Nanobody swaps against an actinomycete phosphoenolpyruvate–glycerone phosphotransferase, one variant at a time

Target, phosphoenolpyruvate–glycerone phosphotransferase from Actinomycetes (possibly one domain of it): MVGLVLVSHSAGLATEAVALVLGIAGRDPPVAAAGGTDDGRLGTSLDLIEAAVRAVDQGDGVVLVPDLGSSVLTCRLVEEPGRVVVADVPFVEGAIAAAVTAGTGASLADVLAAAEEARAFRKL
Binder, the starting nanobody (VHH, 121 residues): QVQLVESGGGLVQAGGSLRLSCAASGYTVDDYNNGWFRQAPGKEREGVAAMGRGGRWILYADSVKGRFTISRDKGKNTVYLQMDSLKPEDTATYYCAARVKLPGEPWSVHWGQGTQVTVSS

Here is the predicted structure of the unmutated complex.
């Protein structure tokens, strides 16, 4: 299955976002949090993101979902075209769409496309 | 054996300029993603600038956009950070980083030892 990494400046936000995604989308896709710094402060950690990618990678690719534009720079450093990709999508809605699609056994391209459809989601 | 060595840090007055260099060995800089990070005392390390393999994309932190420029020299296997219009808030240790795949090994992140930049008011 395609793996997901939810990246945030906040360790707590990343952890709770994973819990929410698995609660809605089911627990079939591998999903990990990469939030905060190595010592749990506000920020991002390239080493934590790298470790999370390894933890969820089953050979079918990985999608990184950053919470804010400031998380994207660090995410792009671990990008591998066609294998590890950054989704520029709403954090929660995009992660849910990606996780639901990944849980069906869909390809990396289809999981990324599903996440990108969340850009058009409206609450009203 | 991947090694990254930063140089070009120092003391500079606000509004001044510095160019940092990251001399790389053990991999080809143009074949991988390279970036600059910084860490101020009491703060966490933050991303400053990054460049994709082949120069395919460049990103900057919002705090440095328009003032900092990442580049590379393929012949010298070196990544640069040009820092203009420096502010006291730019005072930090600056690190270069790369994500590299060596033959027979997994992808791994490599860091330099850092170079100090101090901007006085």
């Amino acid at each position: 299955m395609v793996g997901l990494v939810l990246v945030s400046h906040s360790a707590g936000l990343a952890t709770e976002a994973v819990a929410l995604v698995l609660g809605i989308a089911g627990r079939d896709p591998p999903v990990a949090a990469a939030g905060g710094t190595d010592d749990g402060r506000l920020g991002t950690s390239l080493d934590l993101i790298e470790a999370a990618v390894r933890a969820v990678d089953q050979g079918d690719g990985v999608v990184l979902v950053p919470d804010l534009g400031s998380s994207v720079l660090t995410c792009r450093l671990v990008e591998e075209p066609g294998r590890v990709v950054v989704a520029d999508v709403p954090f929660v809605e995009g992660a849910i769409a990606a996780a639901v699609t990944a849980g069906t056994g869909a390809s990396l391209a289809d999981v990324l496309a599903a996440a990108e459809e969340a850009r058009a989601f409206r609450k009203l | 054996q991947v090694q990254l060595v930063e140089s070009g840090g120092g003391l500079v007055q606000a509004g001044g300029s510095l160019r940092l260099s990251c001399a790389a060995s053990g991999y080809t800089v143009d074949d991988y993603n390279n970036g600059w990070f910084r860490q101020a005392p009491g703060k966490e390390r933050e991303g400053v600038a990054a460049m994709g393999r082949g120069g395919r994309w460049i990103l900057y932190a919002d705090s440095v956009k328009g003032r900092f420029t990442i580049s590379r020299d393929k012949g010298k296997n070196t990544v640069y950070l040009q820092m203009d219009s420096l502010k006291p808030e730019d005072t930090a240790t600056y690190y270069c980083a790369a994500r590299v795949k060596l033959p027979g090994e997994p992808w791994s992140v490599h860091w330099g030892q850092g170079t100090q930049v101090t901007v006085s008011s």

All structures and binding outcomes here are computed predictions; nothing has been measured. Binder residues are numbered straight along the chain, not by an antibody scheme.

The site on the target combines a greasy strip with a lot of charge. One helix supplies V72, L73, R76, L77 and V78, and another supplies E50. The loops around them bring T37, D38, D39, T44, L46, E79, E80 and P81. So a binder meets leucines and a valine in the middle, acids on several sides, and an arginine, R76, within the helix.

The starting nanobody covers this with all three CDRs and some framework. In CDR1, N33 uses its side chain to hydrogen-bond the target's backbone at R76, L77 and E79. In CDR2, A50 and L59 lie against L73, with A50 also meeting L77 and L59 meeting R76, while W57 covers R76. In CDR3, R99 forms salt bridges with E50 and E80, W107 sits on E80, and V109 touches L46 and E50. From the framework, F37 and W111 both reach L46, and E44 pairs with the target's R41 but also lies close to D39, a like charge.

Each variant below is compared with the incumbent, meaning the best design up to that point.

The first variant is N33K+W107K. N33 makes the backbone hydrogen bonds just described and rests on L77. W107 contacts E80, hydrogen-bonds to it, and makes a second hydrogen bond to R54 through its own backbone. With both swaps in place the variant ranks far worse, and the incumbent stays. The model finds no dependable placement for it, so there are no new contacts to read. Lysine is longer than asparagine and carries a charge, which may not suit the spot by L77, but the two swaps came together and the damage can't be assigned to either.

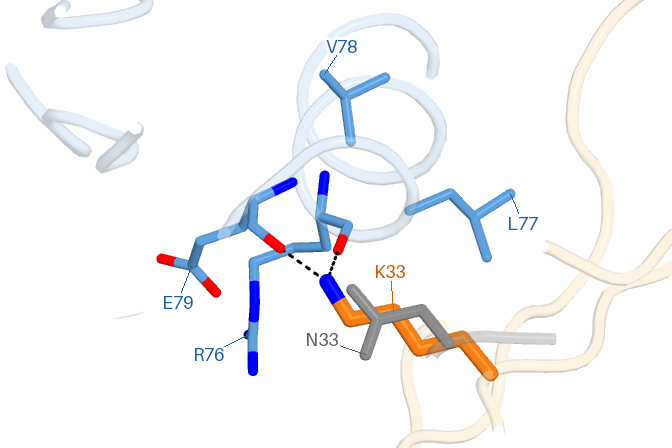
N33K in close-up, with the old side chain in gray, the new one in orange and target residues R76, L77, V78 and E79 in blue. Only one of the repeated predictions is pictured each time, with dashes for its possible hydrogen bonds; the discussion ignores those that don't recur across predictions.

Next is N33Y alone, at the same CDR1 position with the same hydrogen bonds to the backbone of R76, L77 and E79. The swap is predicted to be strongly deleterious, and the incumbent is kept. Again no reliable pose comes out. Tyrosine is much bulkier than asparagine, so the likely problem is a lack of room where N33 sits close to the helix.

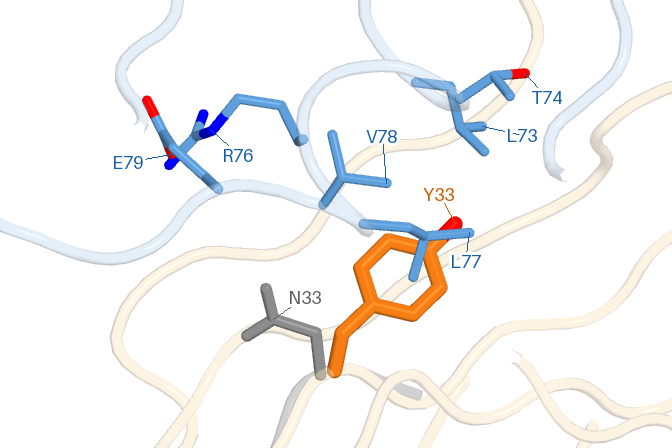
N33Y laid onto the earlier design's pose, with target residues L73, T74, R76, L77, V78 and E79.

I58T changes a CDR2 residue that has no steady contact with the target, although its neighbours W57 and L59 both do. The variant is predicted to be neutral, so the incumbent doesn't change. T58 has no steady contact either, and the one difference is that L59 now also meets V72. A side chain that isn't touching the target probably has little direct say in binding.

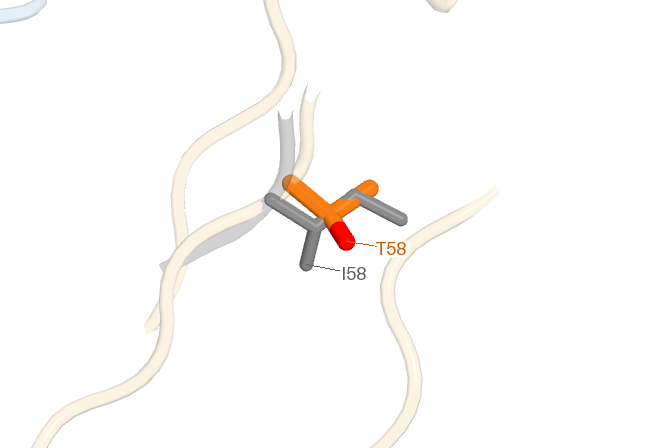
I58T in close-up, where no target residue is close enough to be drawn.

R53V is also in CDR2. R53 only grazes P81 on the target. Swapping it leaves the ranking about where it was, and the incumbent stands. V53 has no steady contact. Elsewhere, E44 drifts from T37 and D39 towards L42 and G43, and R99 loses some of its contact with E80. The arginine was contributing little at the interface, which probably explains why losing it costs so little.

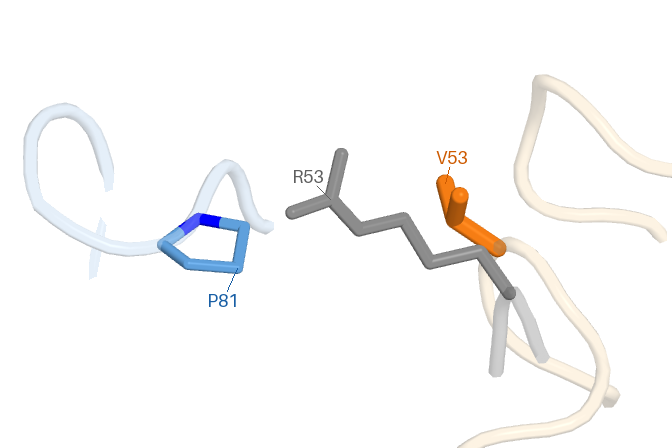
R53V in close-up, with target residue P81.

V109F enlarges a CDR3 residue that touches L46 and E50. The modelled interface neither improves nor deteriorates noticeably, and the incumbent remains. F109 keeps both contacts and adds L77 and V78, while R99 loses some contact with E80 and W111 loses its hydrogen bond to D47. The extra greasy contact may simply be offset by those losses.

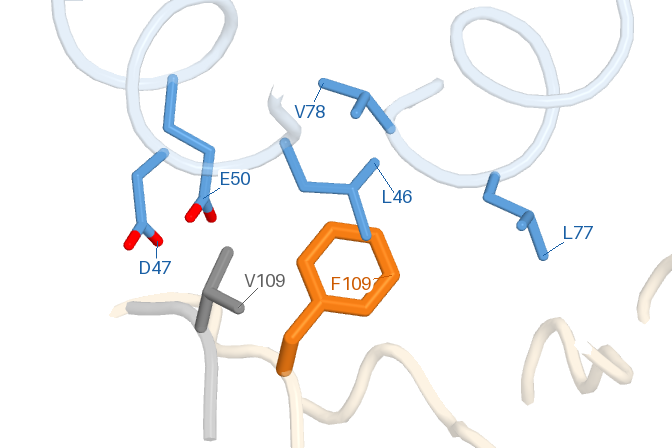
V109F in close-up, with target residues L46, D47, E50, L77 and V78.

W107E returns to the CDR3 tryptophan that lies on E80, with its hydrogen bonds to E80 and, through its backbone, to R54. This variant ranks worse, and the incumbent is retained. E107 still touches E80, but now as one negative charge beside another, and both hydrogen bonds are gone. R53 picks up a hydrogen bond to the backbone of E79, which evidently doesn't make up for it. Repulsion between the two acids is the likely cause.

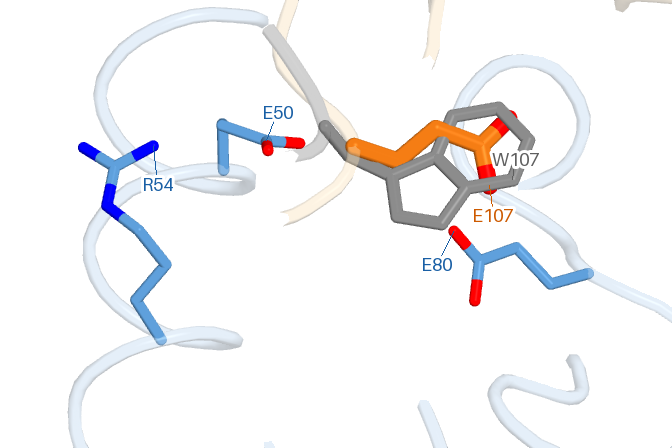
W107E in close-up, with target residues E50, R54 and E80.

W107Y puts a different aromatic residue at that same position, facing the same E80 and R54. The swap is predicted to be neutral, and the incumbent carries on. Y107 still lies against E80 but makes neither hydrogen bond. L59 gains V72, and W111 loses its bond to D47. An uncharged aromatic ring seems to be enough here, even without the hydrogen bonds.

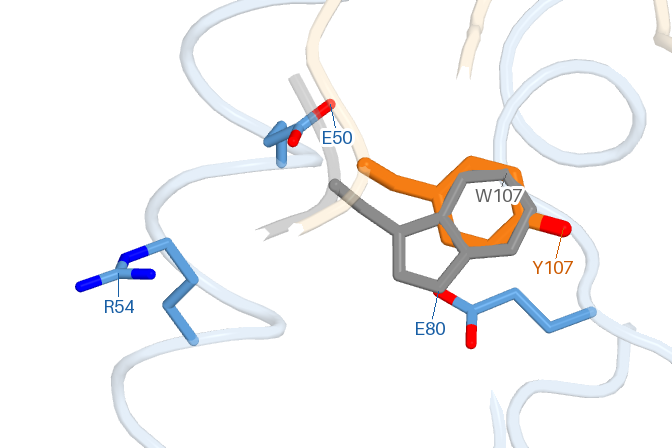
W107Y in close-up, with target residues E50, R54 and E80.

S108G trims the next CDR3 residue, which makes only slight contact with E50. The variant ranks level with the incumbent, which is kept. G108 still brushes E50 and now R54 as well. With so little side chain involved before or after, a flat result is unsurprising.

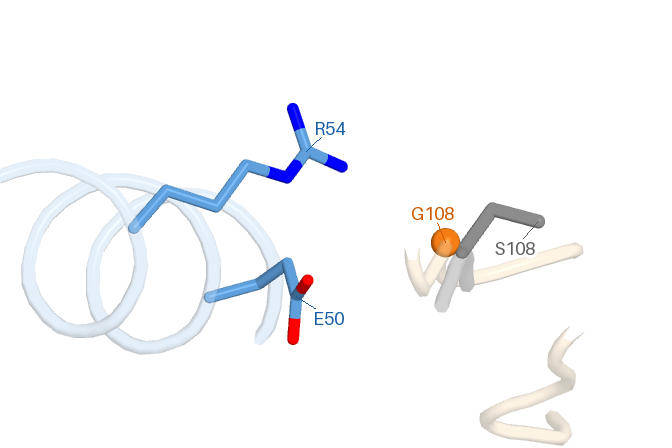
S108G in close-up, with target residues E50 and R54.

R53T is another swap at the CDR2 arginine that grazes P81. No real change is predicted, and the incumbent stays. T53 has no steady contact with the target. Like valine, threonine gives up only a marginal touch, which fits the idea that this position carries little of the interface.

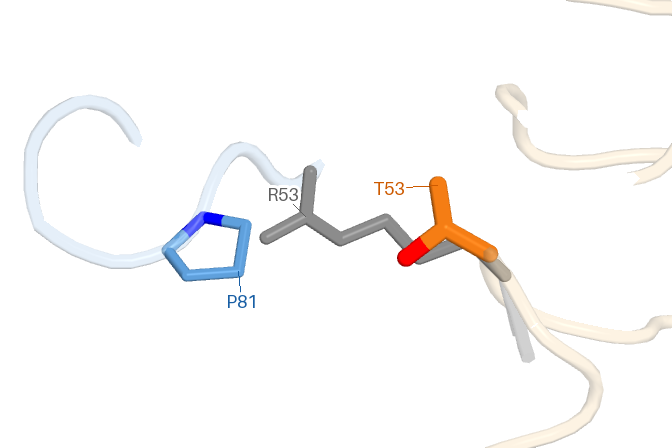
R53T in close-up, with target residue P81.

N34T sits in CDR1 beside N33, where N34 lightly touches L77. The modelled interface improves, and T34 becomes part of the new incumbent. The contacts don't explain why: T34 has the same light touch on L77, and nothing else is seen to change.

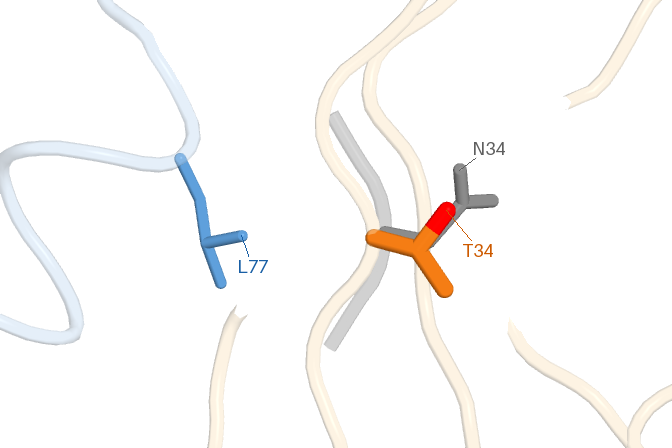
N34T in close-up, with target residue L77.

G35N concerns the following CDR1 residue, a glycine that also comes only lightly against L77. This variant is predicted to be far worse than the incumbent, which is kept. The model loses any dependable pose. Glycine has no side chain, so the likely trouble is that asparagine needs space that isn't there.

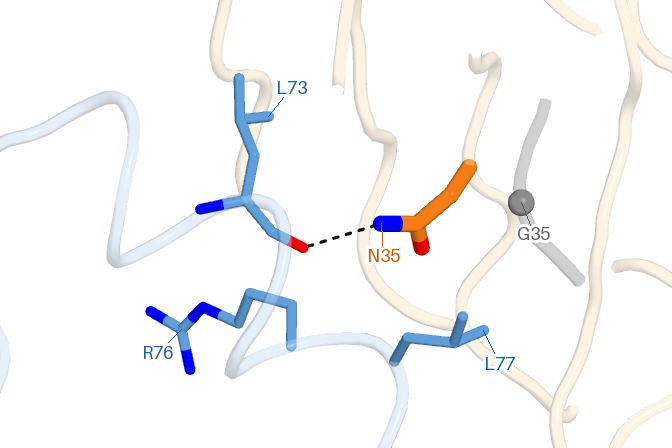
G35N in close-up, with target residues L73, R76 and L77.

G35S asks the same question of that glycine with a much smaller side chain. The outcome is again a large drop in rank, and the incumbent is unchanged. No trustworthy placement emerges here either. If crowding is the cause, even serine is too much.

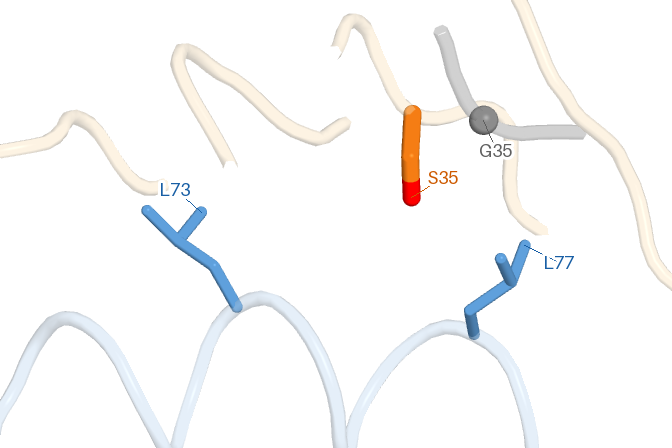
G35S in close-up, with target residues L73 and L77.

W57Y replaces the CDR2 tryptophan that covers R76 with a smaller aromatic. The swap is predicted to be highly deleterious, and the incumbent stays. The pose is no longer reliable, so no new contacts can be listed. Tyrosine keeps an aromatic ring but offers less surface than tryptophan, and that lost surface may be what matters.

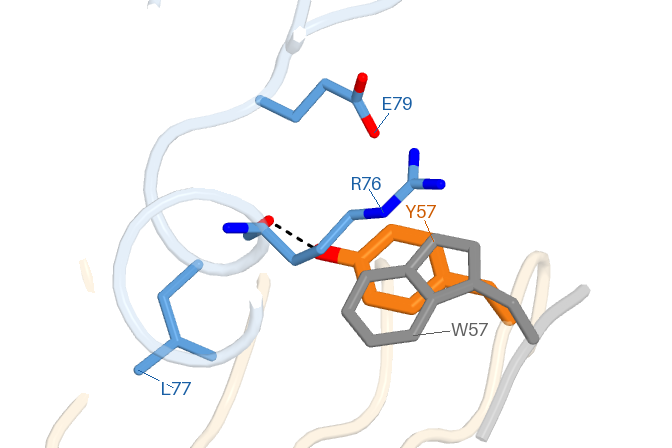
W57Y in close-up, with target residues R76, L77 and E79.

R99K exchanges one positive CDR3 residue for another. In the incumbent, R99 has salt bridges with E50 and E80, a hydrogen bond to the backbone of V78, and the target's R83 nearby as a like charge. The variant ranks better, and K99 is carried forward. It keeps both salt bridges and the hydrogen bond, is no longer listed close to R83, and W107 gains contact with P81. Holding the acids with less repulsion from R83 is a plausible reason.

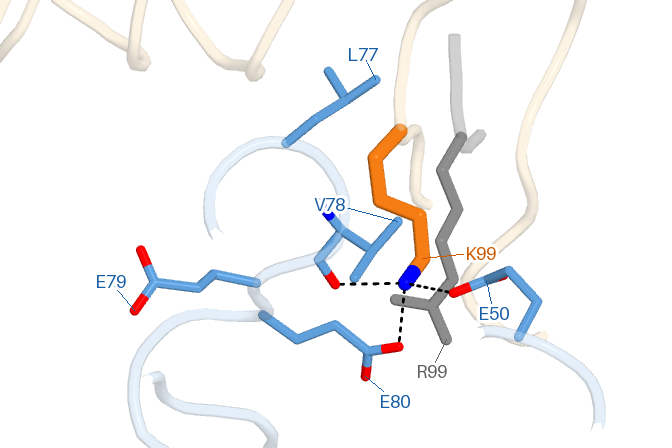
R99K in close-up, with target residues E50, L77, V78, E79 and E80.

R53D+V109W pairs a CDR2 swap with a CDR3 one. R53 lies against P81, and V109 touches L46 and E50. Together they are predicted to be beneficial, and both enter the new incumbent. D53 has no steady contact. W109 reaches L46, L77 and V78 and hydrogen-bonds to E50, and A50 now meets L77, while N33 loses its contacts with L77. The large aromatic surface of W109 over greasy residues probably helps, but D53 was never tested alone, so the credit stays shared.

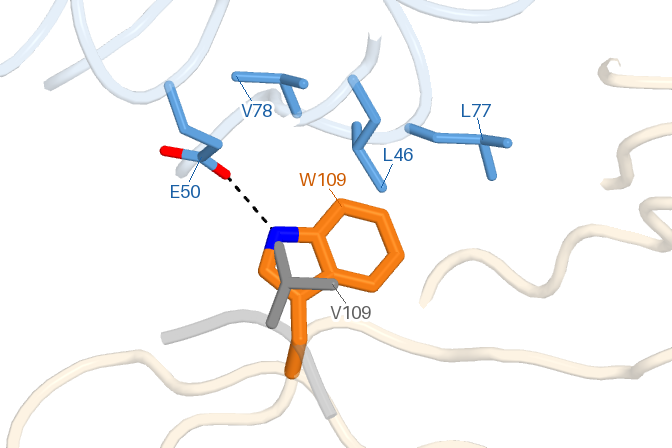
V109W in close-up, with target residues L46, E50, L77 and V78.

W57E puts an acid where W57 covers R76, the opposite charge. The variant ranks worse, and the incumbent is kept. E57 does form a salt bridge with R76 and still touches it. The attraction apparently doesn't repay the loss of tryptophan's broad surface, which is consistent with the tyrosine result.

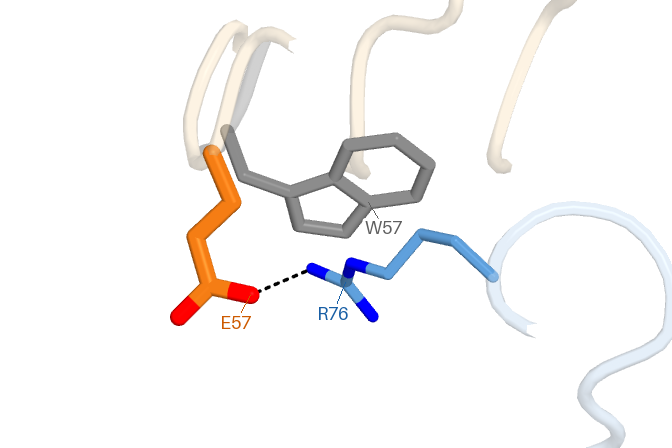
W57E in close-up, with target residue R76.

G35I places a large greasy side chain at the CDR1 glycine that lightly touches L77. The modelled interface deteriorates badly, and the incumbent stands. I35 does rest on L77, but the whole pose shifts: W57 moves onto L73 and L77, L59 gains L42, F37 loses L77, and E44 leaves T37 and D38. One added greasy contact seems to come at the price of displacing the binder.

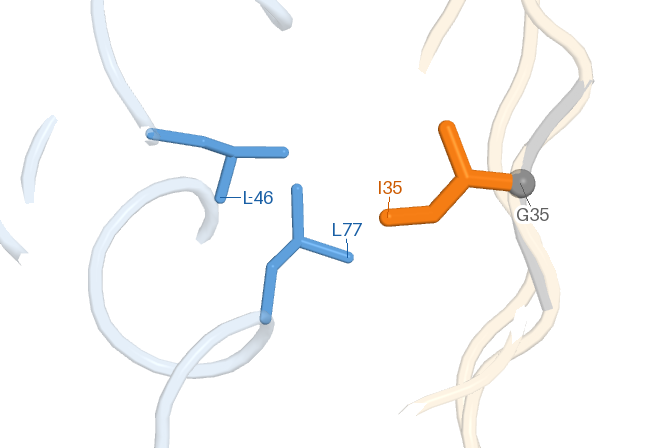
G35I with the old binder laid onto the new pose, and target residues L46 and L77.

That ends the series, and the best design is the starting nanobody with N34T, R99K, R53D and V109W. It is predicted to rank far better than the start, with a confident modelled interface.

Best design: QVQLVESGGGLVQAGGSLRLSCAASGYTVDDYNTGWFRQAPGKEREGVAAMGDGGRWILYADSVKGRFTISRDKGKNTVYLQMDSLKPEDTATYYCAAKVKLPGEPWSWHWGQGTQVTVSS

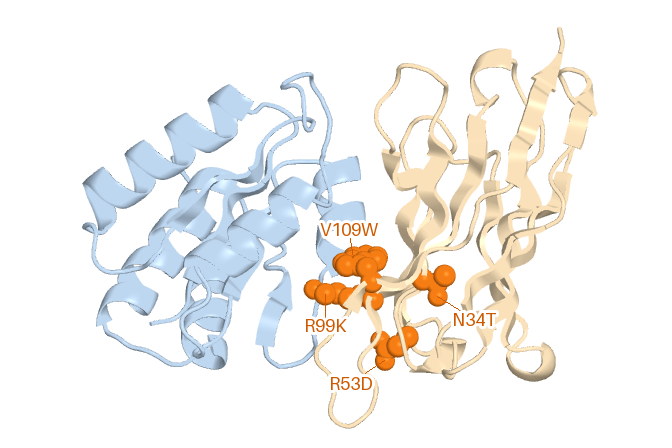
The whole final complex, with the target in pale blue, the binder in pale orange and the side chains that differ from the start as orange spheres.

What does this target want from a binder? The predictions favor a positive residue at 99, between E50 and E80. Both arginine and lysine make those salt bridges, and lysine ranks better. Uncharged residues were not tested there.

At 109 they favor a large aromatic over L46, L77 and V78. Phenylalanine alone is neutral, and tryptophan comes out ahead only in company with D53, so its own share is unknown. At 107, next to E80, tryptophan and tyrosine do about equally well, while glutamate is worse. Lysine there was seen only alongside N33K, so it remains unjudged.

At 57, over R76, tryptophan is favored: neither a smaller aromatic nor an opposite charge replaces it. At 33, the small polar asparagine is favored for its hydrogen bond to the helix backbone. Tyrosine fails there alone, and lysine fails only as part of a pair. At 35, glycine is strongly favored, since serine, asparagine and isoleucine all rank far worse. At 34, threonine beats asparagine, for reasons the contacts don't show.

Positions 58 and 108 tolerate the one swap tried at each, and 53 accepts valine or threonine without much effect. F37, A50, L59 and W111 also cover the greasy strip, but they were never changed, so their importance is inferred from contacts alone. The same goes for E44, which still sits near D38 and D39 as a like charge and would be a sensible position to test.

What the predictions advise against is added bulk where CDR1 meets the helix, negative charge facing E80, and giving up the broad tryptophan over R76 for a salt bridge.